Editing a minibinder against an anti-sigma factor antagonist

The starting design was a 72-residue minibinder that lay with its second and third helices against an anti-sigma factor antagonist from Streptomycetaceae, possibly one domain of the full protein. All structures here were modelled, and every effect on binding was judged by computation rather than measured.

Target sequence: MAVNGNDFRTAVSRWDGQVTVAITGEIDLATAAELESRVKECLAHRPRRIDLDFAQVRFCDCSGAHTLERLHHQAQEEGVVLKVTDVRAPIVARLFDLSGLADLVDG

Starting binder sequence: MRKRFKELSEEEKEEFFRESPNGPYILEQLEFTKKMGKDEDAEVMKKKLRKVLKKEFPEDWEDILEYFFGEN

Co-folded model of the target and the binder:
Amino acid sequence: MAVNGNDFRTAVSRWDGQVTVAITGEIDLATAAELESRVKECLAHRPRRIDLDFAQVRFCDCSGAHTLERLHHQAQEEGVVLKVTDVRAPIVARLFDLSGLADLVDG
Amino acid sequence: MRKRFKELSEEEKEEFFRESPNGPYILEQLEFTKKMGKDEDAEVMKKKLRKVLKKEFPEDWEDILEYFFGEN
Repeated sequence: MAVNGNDFRTAVSRWDGQVTVAITGEIDLATAAELESRVKECLAHRPRRIDLDFAQVRFCDCSGAHTLERLHHQAQEEGVVLKVTDVRAPIVARLFDLSGLADLVDG
Repeated sequence: MRKRFKELSEEEKEEFFRESPNGPYILEQLEFTKKMGKDEDAEVMKKKLRKVLKKEFPEDWEDILEYFFGEN
């Protein structure tokens, strides 16, 4: 059983070799592994690009940052472009800046 | 025989985190949050840390928070 608040969820859309993973809620120690598992499932299909849509992500901590780093590395090894899009929450943008993940963000 | 977190030496404090499955990540998050300073974002991080600490270290969470943030 997933150990998270009711609010964390992902929704996957696939279109012409592109995948969008829309993430809602908080990425923390309780949810980071679930996010990683879902994106790895998407990577297994070898799309050209995966966008992690952060428009509804309200919080991200160090466990989330490490998860994103691992996923980015794996995507690079497999020739998949992985980007984070639409970061809205200031605390999440700050995490990305302080963690050196700004290059992962695509606007 | 059980020492409280605040009674541990610096070496023992490090071992305390290393011996918990989530301890190393929690320590990293504590140190990261301390680097954020004292603004609203840092307070959000502290509130989230309090919940995690209560779950992972139910006997020591107050001592841990006091050690990292107590007079801020």

On the binder's second helix, N22 and Y25 rested on target L29, E28 hydrogen-bonded to target H66, and Q29 to the backbone of target C62. Binder F32 lay against target C62, L95 and L98. Target R94 took a hydrogen bond from the backbone of binder M36 and salt bridges from D39, in the following loop, and D41. On the third helix, V44 and M45 covered target F59 and I91, while K48 paired with target E26.

Each candidate was made from the best design so far, called the reference, and compared with it. Edits always name binder residues.

D41->Y + K48->H was predicted to boost binding. The tyrosine gave up the salt bridge to target R94 but spread over target P90, I91 and R94. The histidine traded the pairing with target E26 for a hydrogen bond to target D28, staying on F59. Binder M36 shifted from target R94 to L98, and binder I26 and M45 reached target L29 and L95, respectively. Broader nonpolar contact may have offset the lost charge pairs. This candidate became the reference.

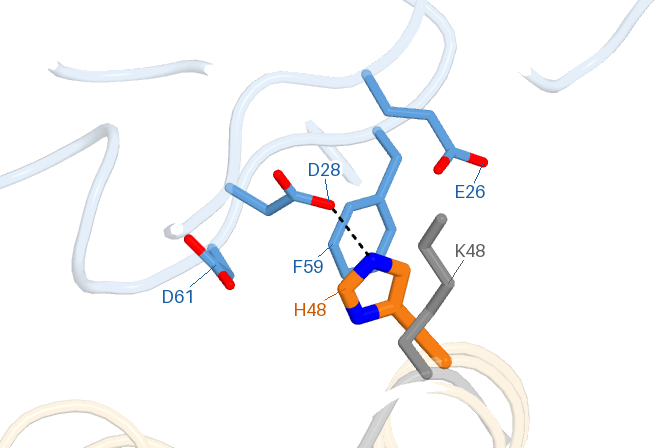
K48->H near target E26, D28, F59 and D61, with the old side chain gray, the new one orange and target residues blue. The close-ups each come from a single predicted structure, whose polar contacts are dashed; the text counts only contacts that most of the models share.

E28->D + Y41->D + M45->H + H48->K was also favored by the calculation. The two reversions restored the salt bridges to target R94 and E26. The shorter binder D28 kept its hydrogen bond to target H66, and H45 lay on target F59, D61 and I91, a mixed surface that may suit a polar ring. Binder Y25 gained a hydrogen bond to target D61, and M36 regained its bond to R94. The new reference differed from the start only by E28->D + M45->H, whose separate effects were unknown.

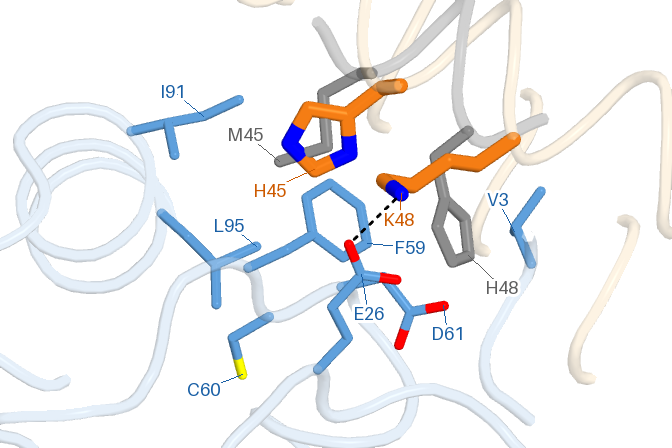
M45->H + H48->K with target V3, E26, F59, C60, D61, I91 and L95.

Y25->F + K51->R gave a poorer predicted binder. Lacking the hydroxyl, F25 lost the hydrogen bond to target D61 and the contact with S63, keeping only L29. In the third helix, R51 did not hold the lysine's contact with target V3. Either edit could have been responsible, and neither was kept.

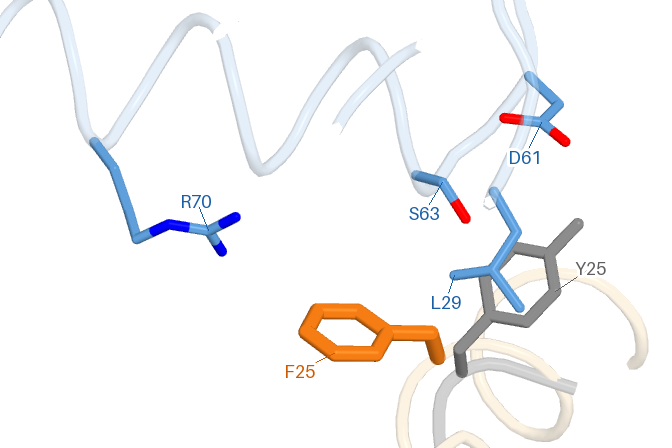
Y25->F beside target L29, D61, S63 and R70.

Y25->G was predicted to be tolerated, with little change in binding. Glycine made no lasting contact with the target, but binder Q29 picked up a hydrogen bond to target D61, perhaps compensating. The tyrosine thus seemed dispensable, and the missing hydroxyl alone was an unlikely explanation for the previous result. The reference stayed.

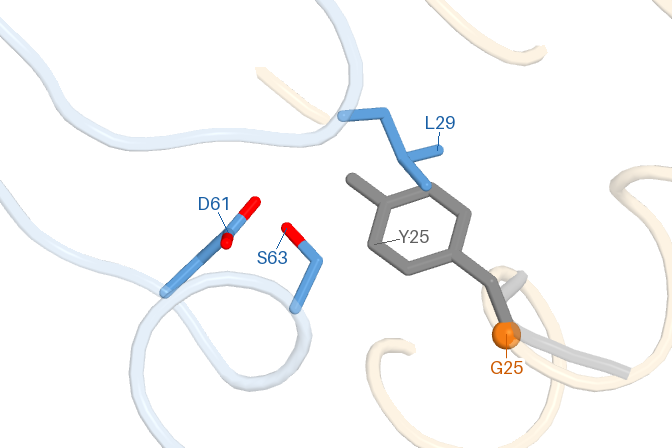
Y25->G beside target L29, D61 and S63.

Q29->L + D41->N was predicted to be severely damaging. The candidate could not be placed reliably on the target, so only the old contacts offered clues. Leucine has no side-chain group to bond to the backbone of target C62, and asparagine lacks the charge that paired with target R94. Both edits were dropped.

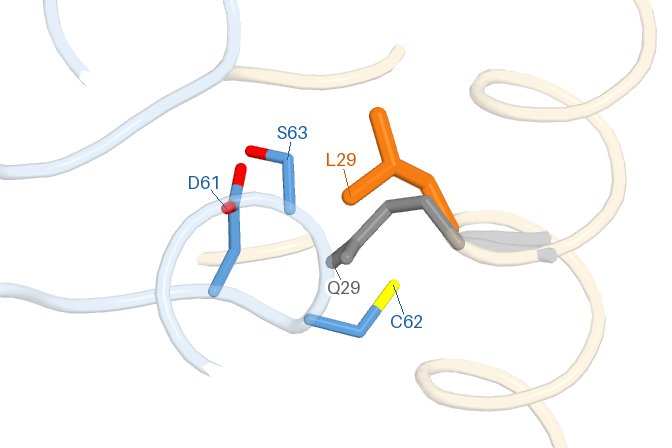
Q29->L with target D61, C62 and S63.

The calculation strongly disfavored D39->L + K48->L, which also yielded no trustworthy complex. Binder D39 had paired with target R94, and K48 with target E26. Leucines could supply neither charge, which plausibly weakened both sites at once.

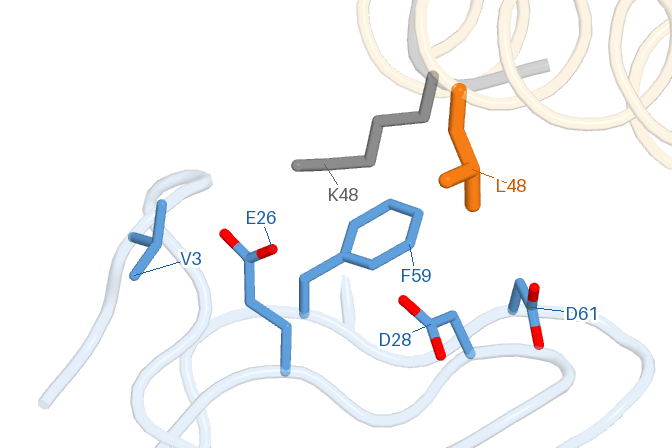
K48->L with target V3, E26, D28, F59 and D61.

Q29->S + H45->K was predicted to diminish binding sharply, and its position on the target was uncertain. Serine may have been too short to reach the backbone of target C62. Lysine, although it might pair with target D61, offered no ring to lay against F59 and I91. The reference was unchanged.

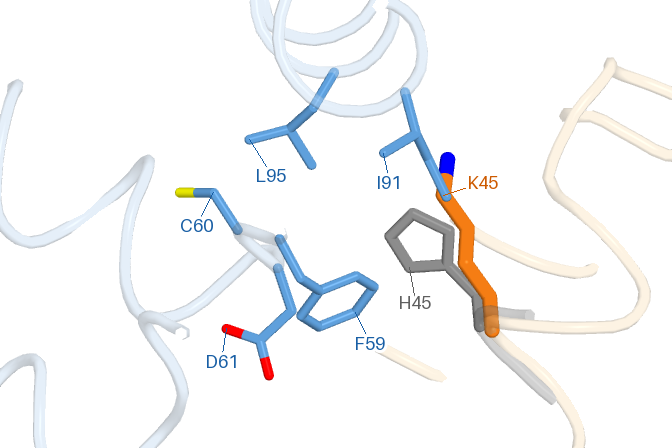
H45->K laid onto the earlier design's pose, with target F59, C60, D61, I91 and L95.

F32->L + M36->R + K48->R + K55->F made a much poorer predicted binder, without a dependable model of the complex. Arginine at 36 would have put a positive charge next to target R94, a possible source of repulsion. However, the candidate also altered the residue on the target's L95 and L98, the partner of target E26, and a position with no lasting contact, so no single edit could be blamed.

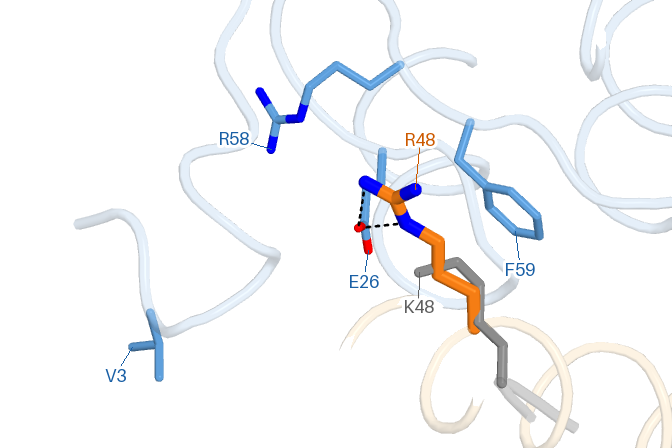
K48->R with target V3, E26, R58 and F59.

F32->I + K35->Q, both in the second helix, was predicted to be advantageous. Isoleucine stayed on target C62 and L98 while losing L95, and Q35 just grazed target L98, where the lysine had made no regular contact. The contacts did not explain the gain, though a smaller hydrophobe may have fitted better, or removing a positive charge near target R94 may have helped. Both edits entered the reference.

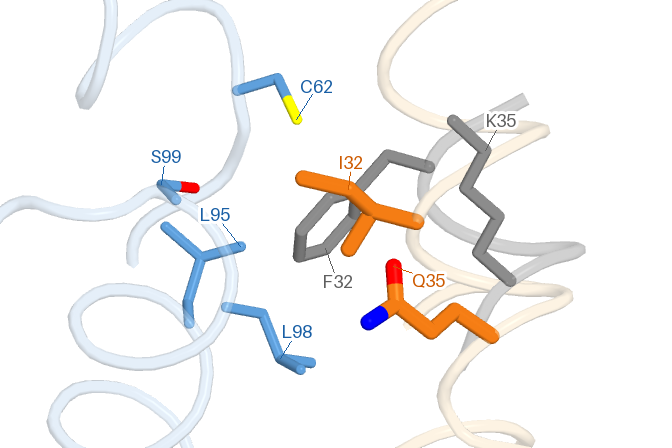
F32->I + K35->Q with target C62, L95, L98 and S99.

N22->D + Y25->W + Q35->E + D41->I was disfavored by the calculation. Binder D22 still rested on target L29, and E35 still grazed L98. Tryptophan lay on target L29, C62 and S63 but lost D61, while I41 gained target P90 at the cost of the salt bridge to R94. Those polar losses may have mattered, although earlier candidates had coped with each. The edits were discarded.

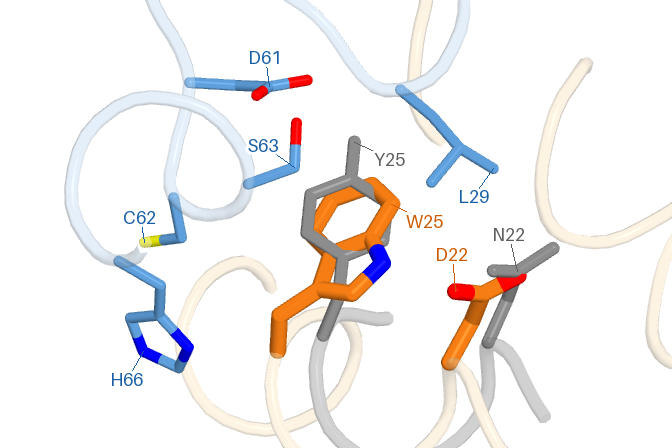
Y25->W + N22->D with target L29, D61, C62, S63 and H66.

Predicted binding fell steeply with Y25->M + M36->W + D41->I + H45->K, and no reliable placement emerged. The edits removed the groups that had bonded to target D61 and paired with R94, added bulk beside R94 and L98, and took the ring off target F59. H45->K had now appeared twice in heavily disfavored candidates, but never alone.

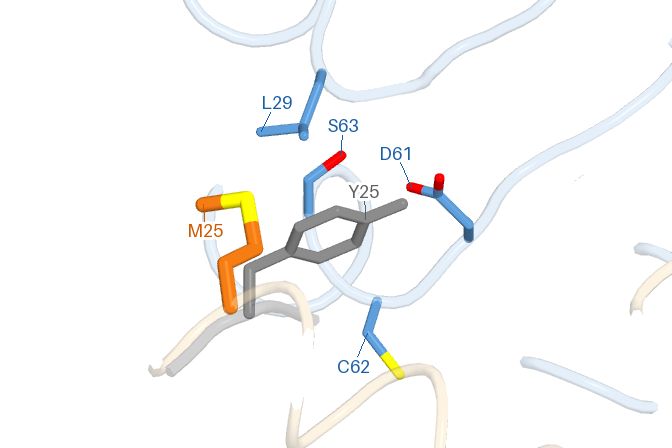
Y25->M laid onto the earlier design's pose, with target L29, D61, C62 and S63.

D41->E + K48->L was predicted to be highly damaging, leaving the binding geometry unresolved. Glutamate kept the charge facing target R94, though with a longer reach, whereas leucine could not pair with target E26. Since histidine at 48 had appeared in a favored candidate, the acidic patch around target E26 and D28 may need a polar partner more than a lysine as such.

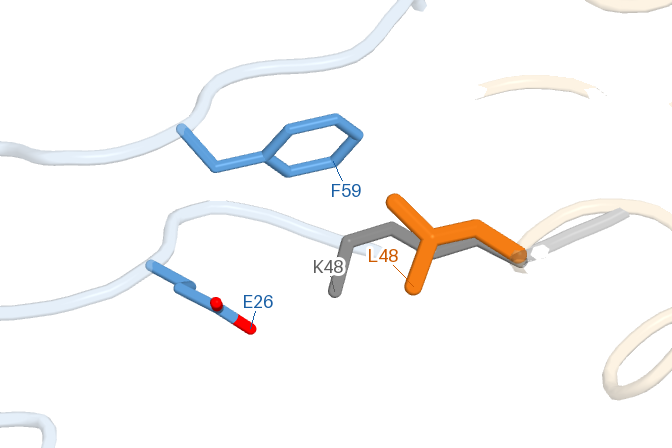
K48->L laid onto the earlier design's pose, with target E26 and F59.

Q29->Y + I32->S was a far poorer predicted binder, again with no credible placement. A tyrosine ring may have crowded the spot where glutamine met target D61 and C62, and serine would have offered little nonpolar surface to target C62 and L98. Neither edit was carried forward.

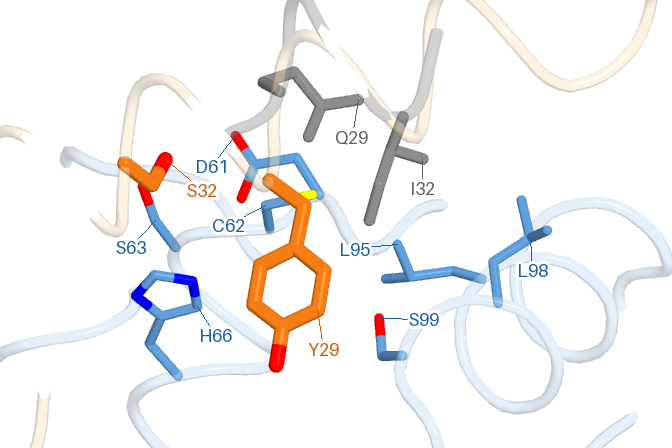
Q29->Y + I32->S with target D61, C62, S63, H66, L95, L98 and S99.

Q29->N left predicted binding about the same. Asparagine preserved the hydrogen bond to the backbone of target C62 and added one to target D61. Unlike leucine, serine and tyrosine, it retained a side-chain amide, which suggested that this group mattered more than its exact reach. The reference kept glutamine.

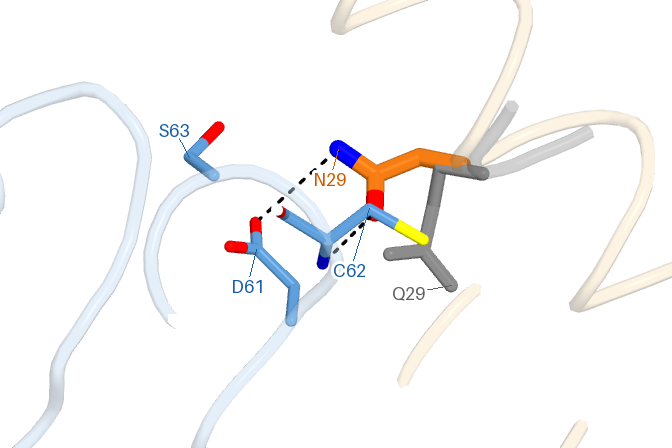
Q29->N with target D61, C62 and S63.

The calculation was indifferent to N22->H + Q35->E. Histidine rested on target L29 as asparagine had, and E35 settled more fully against target L98, while binder Y25 slipped off L29. Positions 22 and 35 seemed permissive, and the reference stayed.

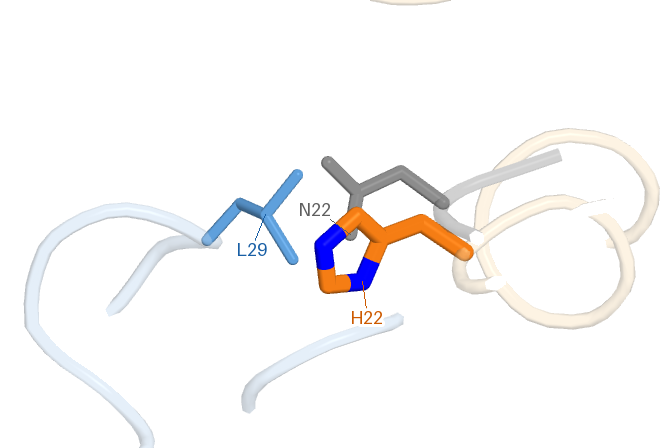
N22->H beside target L29.

D39->Q was predicted to diminish binding. The neutral glutamine only brushed target R94, and the salt bridge from binder D41 and the backbone bond from M36 disappeared as well. New contact between binder I32 and target L95 did not make up for this. The loop aspartate probably helped hold the arginine in place for its other partners, and it was retained.

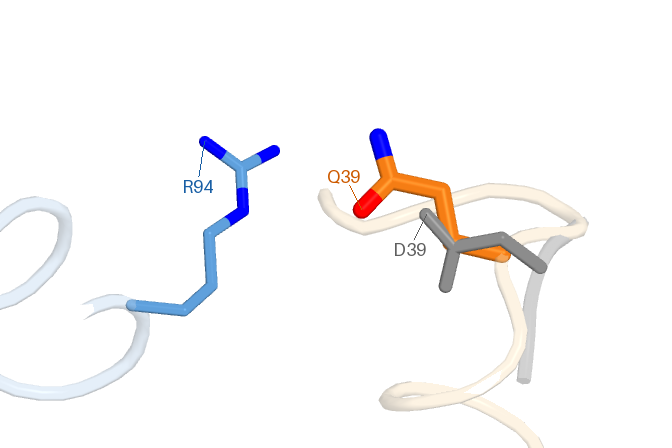
D39->Q beside target R94.

Y25->T produced a better predicted binder. Threonine let go of target L29 and D61, stayed on C62 and S63, and formed a hydrogen bond to target H66, against which binder D28 also gained contact. A short hydroxyl-bearing side chain apparently suited this spot, offering the histidine a bond that glycine and the larger residues had not been seen to make. This candidate became the reference.

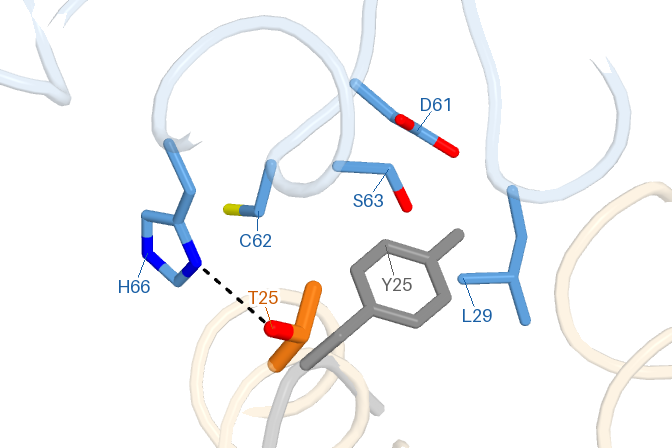
Y25->T with target L29, D61, C62, S63 and H66.

Q29->V was heavily disfavored by the calculation and could not be positioned with any certainty. Valine could not reproduce the side-chain hydrogen bond to the backbone of target C62, and its branching is less comfortable in a helix. As a lone edit, it gave the clearest evidence that position 29 was sensitive, and it was rejected.

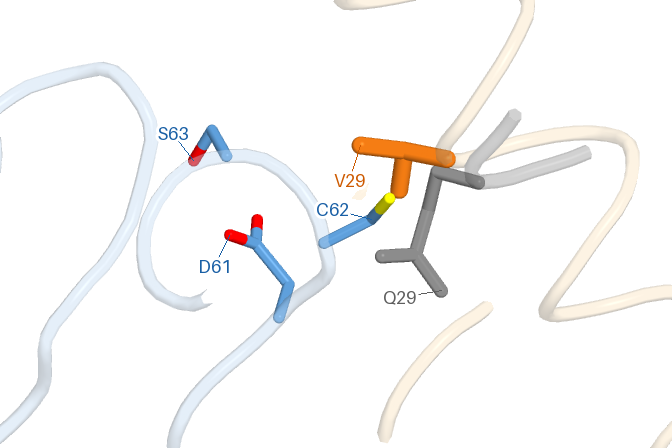
Q29->V with target D61, C62 and S63.

The best design overall carried Y25->T + E28->D + F32->I + K35->Q + M45->H. It was a far better predicted binder than the start, with a confidently modelled interface.

Final binder sequence: MRKRFKELSEEEKEEFFRESPNGPTILDQLEITKQMGKDEDAEVHKKKLRKVLKKEFPEDWEDILEYFFGEN

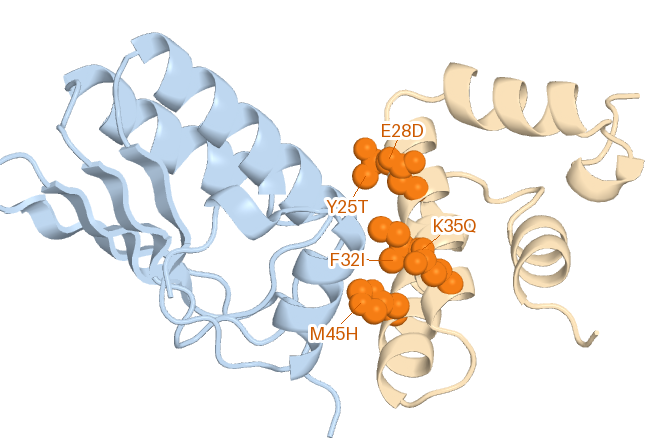
The final complex, with the target pale blue, the binder pale orange and side chains that differ from the start shown as orange spheres.

Against this target, the predictions favored an amide, glutamine or asparagine, at binder position 29 to meet the backbone of target C62, and threonine at 25 alongside aspartate at 28 to engage target H66. They favored aspartates at binder 39 and 41 around target R94, with the better evidence for 39, and a polar partner such as lysine at 48 for target E26 and D28. Between these polar sites, the preferred design used binder I32 and M36 to cover the patch around target L95 and L98, and V44 and H45 to cover target F59 and I91. Binder positions 22 and 35 left room for variation.

The predictions argued most directly against valine at binder 29 and against neutralizing 39 with glutamine. Other non-amide residues at 29, leucine at 48, lysine at 45, serine at 32 and arginine or tryptophan at 36 also looked worth avoiding, though each was tested only alongside other edits.